Engineer: Which surface does the binder cover on this TonB-dependent receptor domain-containing protein from Pseudomonas aeruginosa?

The target sequence is MFHNRVRDAIQATDLGPNLAQNRNVGEIVYQGLDLGLRGRPAQRLELGANYSWIDSDWRSSEAGVVTGLPRHKLFAWADWQALEPLHLVLSGEARSRTYSDTGGSRRAAGFALLNLHGEYQASRELALSLALNNLADRRYAYNEGFIEEGRTLWLGMKYRY

The starting minibinder, 63 residues long, is DDLEISEDGEVPMRMPIDLDGVSREEIREQIRKNFEKHAKELEKNPAPLAVLYRVYALVLAAV

Predicted structure:
């Protein structure tokens, strides 16, 4: 028995030139690439990933680094219908370091996170859900000094009556 | 934090539980607090409230 495998073509998207960001700090020039990939290697399994590379530069006498913008970002997921009533999504996000000031002396380290989302159709009327965020309990921050939450669990239900 | 009933007649509920550096007893207490909040929001809706009680029992058994 054969089943068809659907493969997405690799897509590259330029972010385009010149975006004005802050009127009081000069001009920031953005350029970079977005690469996307999505495929269905099995009937019940879909995979995907998105990669962004962004190069930014100041064009003023206040020249420094762009804050809050990682040079590299990766987001990936696996979407799996494990059983007829059971749907699982494993996803990951990875980011390179960022600067939290324009002088480049305050840095938020790069990080990688894994997240799991599951949904179980317990009956026609009842769906249960679970999301585990930051599975590896990574200590991370988007901005230096502002530590984000560690591992958290979200439990949910939907009941149709 | 009012319970939102969707257009499909669904009663969606979500419980955030912090797992970072907490004991099993702390996890159970977070679950209890969330359950009590949602139970109060459903106090005039006996069918979804009954389902919530059963879901709560299952969750506690798993923890």

Analyst: It covers the target's C-terminal strand and part of a neighbouring one. The binder's second strand forms backbone hydrogen bonds with the target's Arg151, Leu153, Leu155, Met157 and Tyr159. Its second helix lies over a hydrophobic patch that includes the target's Leu126, Leu128, Leu155, Met157 and Tyr159. Every structure and outcome here is a model's prediction of the interface, not an experimental measurement.

Engineer: Each step mutates the binder and is compared with the parent, the best design so far. What does V51R do?

Analyst: The modelled interface deteriorates. In the parent, Val51 of the second helix nestles against the target's Leu126, Met157 and Tyr159. The arginine variant has no reliable placement, plausibly because a long, charged side chain suits that greasy site poorly.

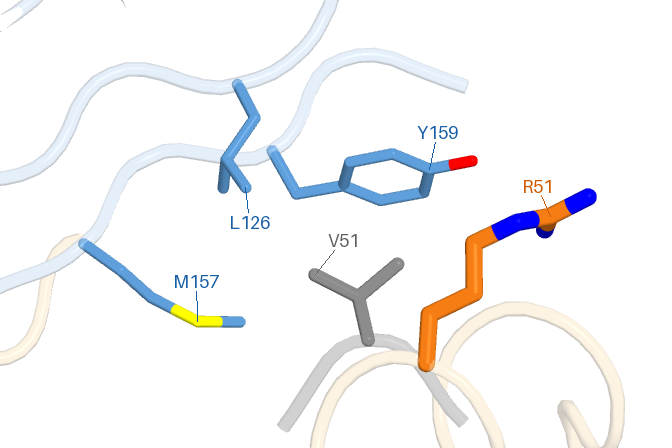
V51R overlaid on the parent's pose near the target's Leu126, Met157 and Tyr159, with the old side chain gray, the new one orange and target residues blue. Here and below, any dashes link polar atoms that lie close in one sampled model; the text goes by what most predictions agree on, which may be fewer bonds.

Engineer: What about E10M with L52E?

Analyst: The pair is inferior by the score. The parent's Glu10, on the pairing strand, lies against the target's Arg160, and its helical Leu52 against Met157. The variant's pose is uncertain. Removing an acid beside arginine or adding one beside methionine could each hurt.

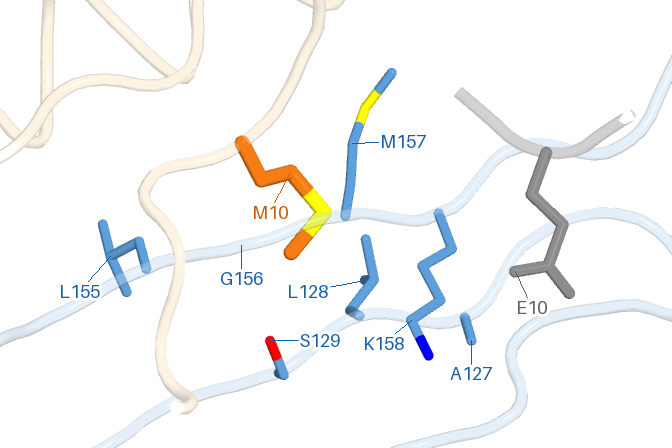
E10M overlaid on the parent's pose, with target residues including Met157 and Lys158.

Engineer: How does V55P fare?

Analyst: It is inferior by the score. Val55 meets the target's Leu128, and with proline the model cannot place the binder with confidence. Proline lacks the backbone amide hydrogen that helices depend on, so it may distort the second helix.

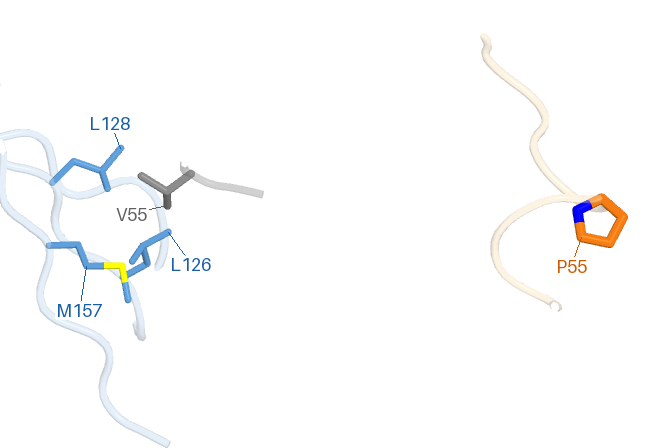
V55P overlaid on the parent's pose beside the target's Leu126, Leu128 and Met157.

Engineer: And I17H, on the pairing strand?

Analyst: The modelled interface deteriorates. Ile17 bonds to the backbone of the target's Leu153 and rests its side chain on Leu153 and Leu155. No dependable pose emerges for histidine, whose polar ring is probably a poor partner for leucines.

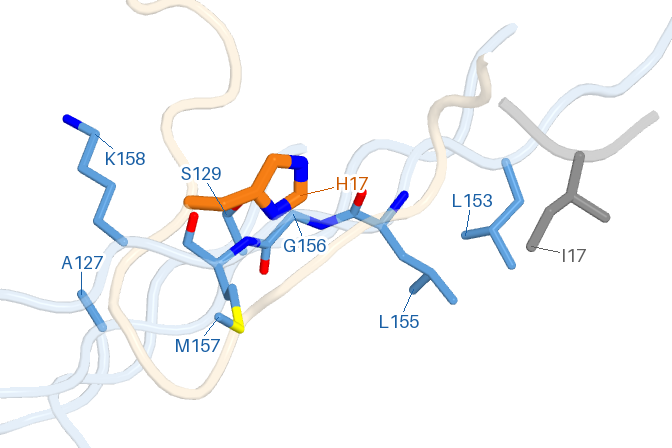
I17H overlaid on the parent's pose, with target residues including Leu153 and Leu155.

Engineer: What comes of R14F together with M15Y?

Analyst: That design is inferior by the score. The parent's Arg14 lies along the target's Trp154, while Met15 pairs with the backbone of Leu155. The variant's placement is unreliable. Adjacent aromatic rings may be hard to accommodate, but neither mutation can be blamed individually.

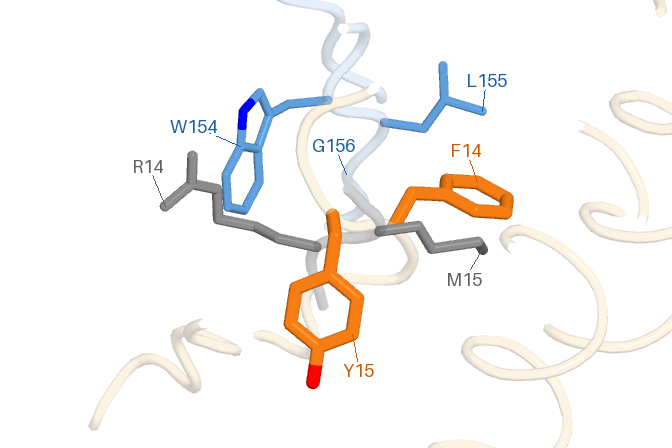
R14F and M15Y overlaid on the parent's pose near the target's Trp154, Leu155 and Gly156.

Engineer: What happens with D20S, in the loop after that strand?

Analyst: The modelled interface improves, and this becomes the parent. Asp20 sits close to the target's Asp137, bringing negative charges together. Serine hydrogen-bonds to Asp137 instead, while keeping the contact with the target's Gly150 and the backbone bond to Arg151. Trading repulsion for a hydrogen bond likely explains the gain.

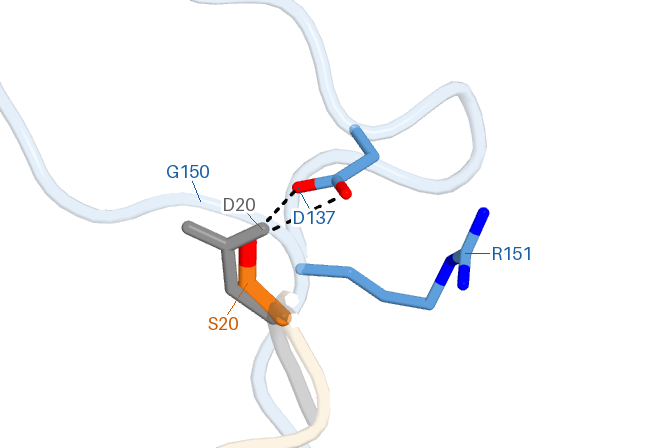
D20S beside the target's Asp137, Gly150 and Arg151.

Engineer: How do M13V and I17V do together?

Analyst: They are far inferior by the score. In the parent, Met13 meets the target's Met157 through both backbone and side chain, and Ile17 covers Leu153 and Leu155. The variant finds no trustworthy pose. Both mutations shorten hydrophobic side chains, but this step cannot separate their effects.

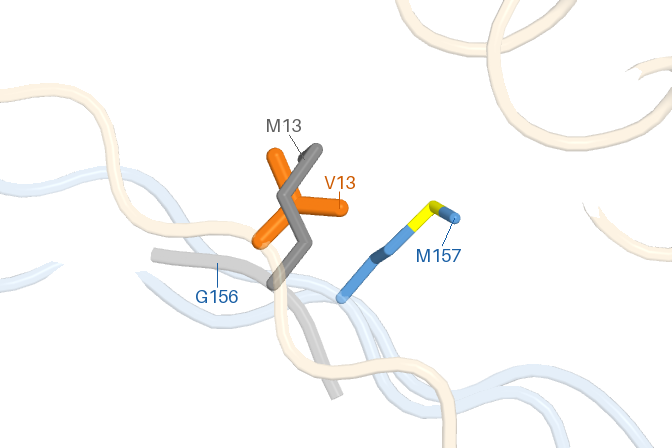
M13V near the target's Gly156 and Met157.

Engineer: And M15V alone?

Analyst: The modelled interface deteriorates sharply. In this parent, Met15 both bonds to the backbone of the target's Leu155 and leans on its side chain. With valine, the pose is unresolved. Valine generally suits strands, so methionine's reach and flexibility may be what matters.

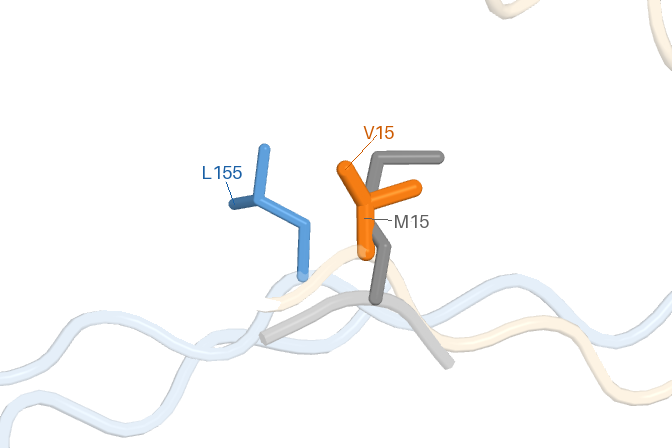
M15V next to the target's Leu155.

Engineer: What does A47W do in the second helix?

Analyst: It is much inferior by the score. Ala47 only grazes the target's Tyr159 and Tyr161, and the tryptophan variant cannot be placed reliably. A lightly touching residue does not necessarily have room to grow, and the large ring may crowd this end of the interface.

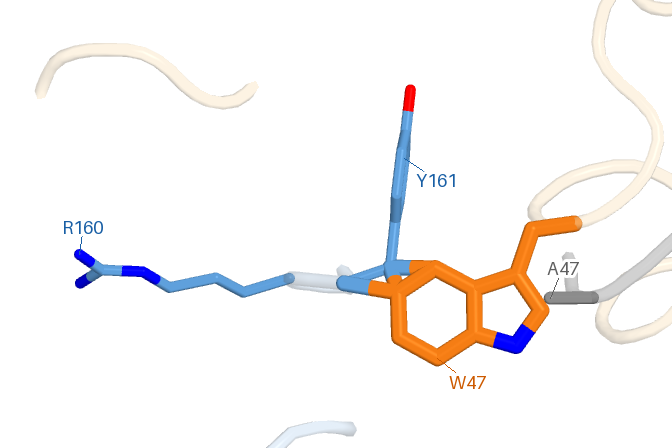
A47W near the target's Arg160 and Tyr161.

Engineer: What about I17V paired with D18Y?

Analyst: The modelled interface improves greatly, giving a new parent. Asp18 hardly reaches the target's Arg151 and Thr152, whereas Tyr18 lies against Glu149 and Thr152. Val17 keeps its backbone bond and side-chain contact with the target's Leu153 but lets go of Leu155, and the binder's Leu19 leaves Thr152. The ring's broader surface is a plausible benefit, though neither mutation is tested alone. Valine at 17 is evidently acceptable here, which casts some suspicion on M13V in the earlier pair.

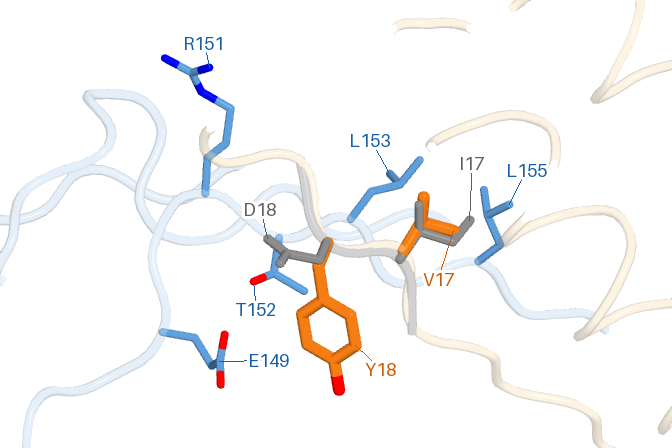
I17V and D18Y with the target's Glu149, Arg151, Thr152, Leu153 and Leu155.

Engineer: How does I5V, on the binder's first strand, compare?

Analyst: It is about level by the score, so the parent stays. Ile5 only brushes the target's Tyr161, and valine makes no consistent contact. That touch seems to contribute little.

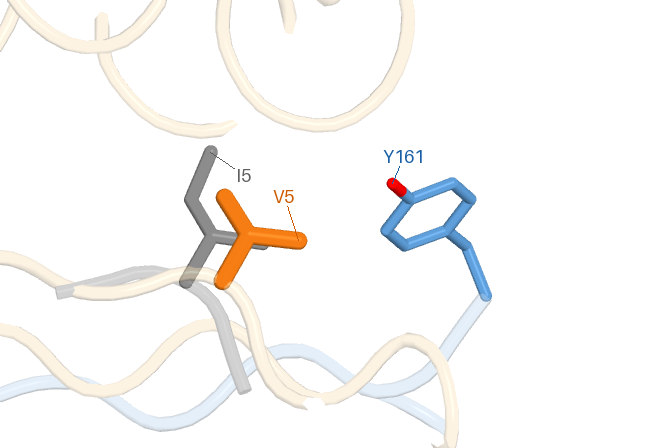
I5V near the target's Tyr161.

Engineer: What follows from E10R with V51F?

Analyst: The modelled interface deteriorates markedly. The parent's Glu10 touches the target's Lys158 and forms a salt bridge with Arg160, while Arg10 merely rests against Arg160. Phe51 retains the target's Leu126 and Tyr159 but loses Met157. The binder's Leu52 also loses Met157, and its Val17 and Leu19 lose their packing against Leu153. Charge reversal and a bulky ring displacing the helix could both contribute.

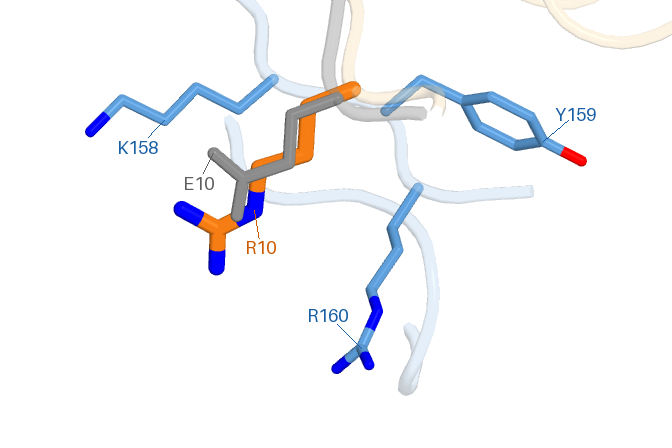
E10R with the target's Lys158, Tyr159 and Arg160.

Engineer: And V11S with S20P?

Analyst: The pair is far inferior by the score. Ser11 keeps the backbone bond to the target's Tyr159 but loses valine's contact with Tyr161. Pro20 still touches the target's Gly150, but with neither a hydroxyl nor an amide hydrogen, it gives up the bonds to Asp137 and Arg151.

Elsewhere, the binder's Tyr18 trades Glu149 for Arg151 and a backbone bond to Leu153, and its Leu19 regains Thr152. Its Glu10 loses the salt bridge, and its Met15 stops leaning on Leu155. Both ends of the pairing appear disturbed, so the blame cannot be divided.

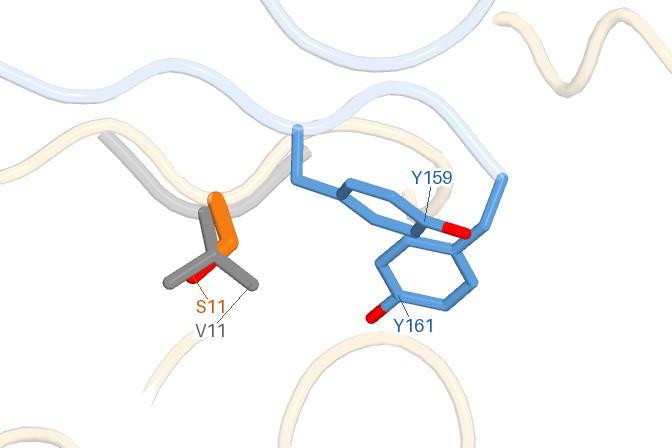
V11S beside the target's Tyr159 and Tyr161.

Engineer: What do R14M and V59I do?

Analyst: The modelled interface deteriorates. Met14 keeps arginine's contact with the target's Trp154 and adds Leu155 and Gly156. In the helix, Ile59 touches Leu155 just as valine does. The binder's Val17 loses its side-chain contact with Leu153, which may matter, but the contacts do not clearly explain the decline.

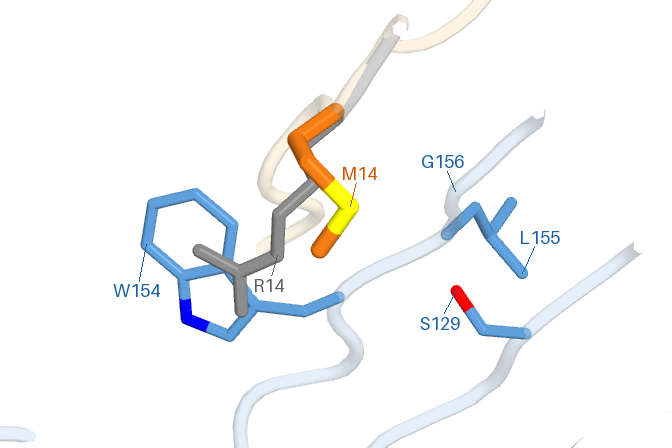
R14M with the target's Ser129, Trp154, Leu155 and Gly156.

Engineer: How about P12R, within the pairing strand?

Analyst: It is superior by the score and becomes the parent. Pro12 only skims the target's Met157 and Lys158, whereas Arg12 lies against Lys158 despite their like charges. Contact with the target's Tyr161 also passes from the binder's Val11 to Ala47. Charge does not explain the gain, but the added packing or a more regular strand without proline might.

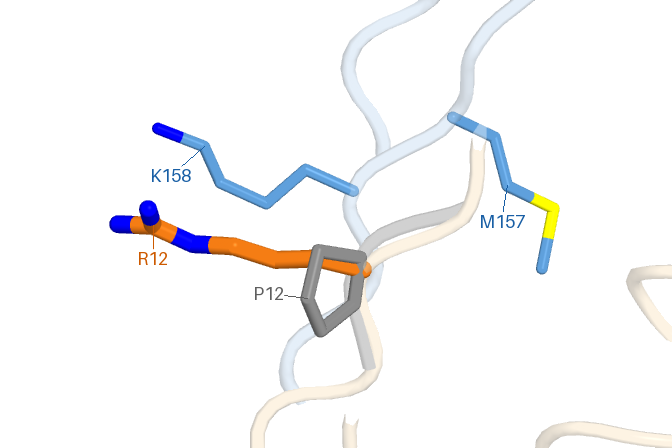
P12R beside the target's Met157 and Lys158.

Engineer: What is the effect of L52G?

Analyst: The modelled interface deteriorates severely. Leu52 covers the target's Met157, and the glycine variant has no credible pose. Glycine removes that side chain and tends to loosen helices. Together with the earlier pair containing L52E, this suggests a need for hydrophobic bulk here.

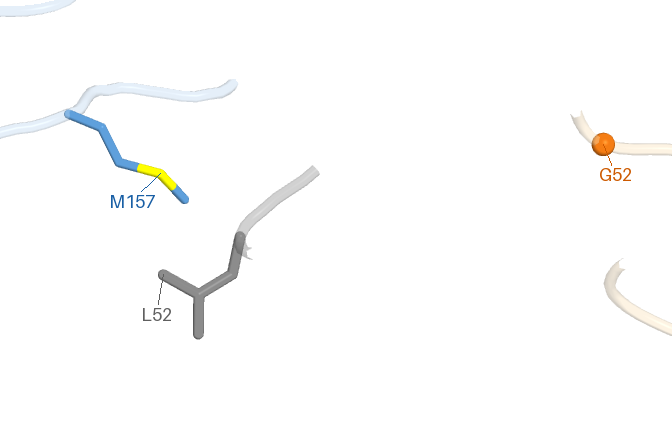
L52G overlaid on the parent's pose near the target's Met157.

Engineer: And V55F?

Analyst: The modelled interface holds about steady, and the parent is retained. Val55 touches the target's Leu128, while phenylalanine also reaches Leu155, Gly156 and Met157. The site seems to have room for a ring, yet the extra contacts bring no clear gain.

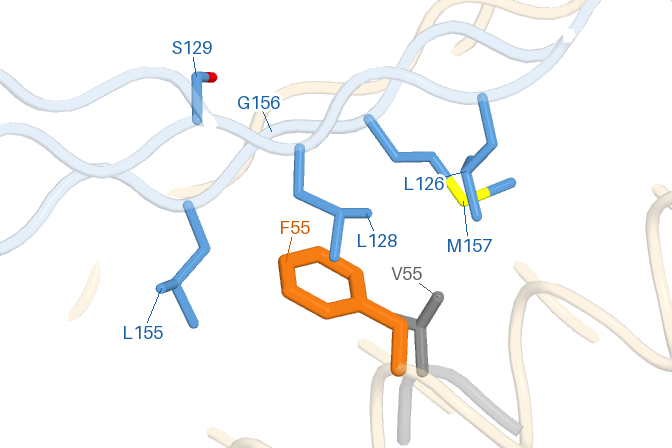
V55F with target residues including Leu128, Leu155, Gly156 and Met157.

Engineer: Which design comes out best overall?

Analyst: The one carrying D20S, I17V, D18Y and P12R. It is far superior to the start by the score, and its interface is predicted with confidence, though whether it really binds is unknown.

Its sequence is DDLEISEDGEVRMRMPVYLSGVSREEIREQIRKNFEKHAKELEKNPAPLAVLYRVYALVLAAV

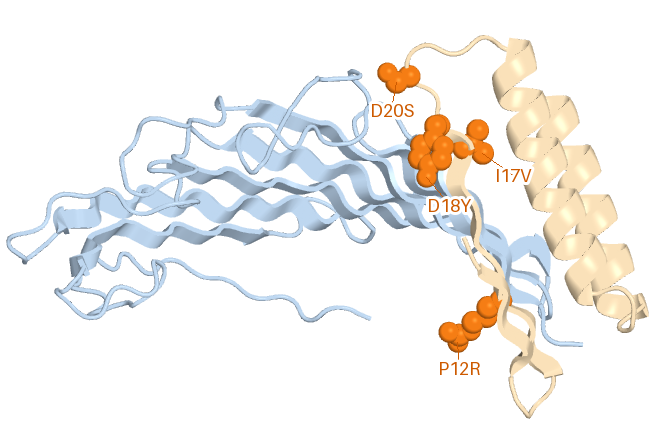
The whole final complex, with the target pale blue, the binder pale orange and side chains that differ from the start as orange spheres.

Engineer: So what does this target want from a binder?

Analyst: The predictions favor a strand whose residues 11, 13, 15, 17 and 19 pair with the target's backbone from Tyr159 to Arg151, with hydrophobic side chains alongside. Methionine is favored at binder position 15 and, less certainly, at 13, and an aliphatic residue at 17. Tyr18, introduced with Val17, covers the target's Glu149 and Thr152. Position 20 favors a small hydrogen-bond donor facing the target's Asp137, and position 12 does better with arginine than proline. The binder's Asp8, which forms a salt bridge in the final model, and Glu10 give the target's Arg160 acidic neighbours.

On the helix, the predictions favor small Ala47 and Pro48 by the target's Tyr161, and hydrophobic Val51, Leu52, Val55 and Val59 over the leucine and methionine patch, with phenylalanine tolerated at 55. They disfavor charged or polar groups on that patch, an acid beside the target's Asp137, tryptophan at 47, glycine at 52 and proline at 55.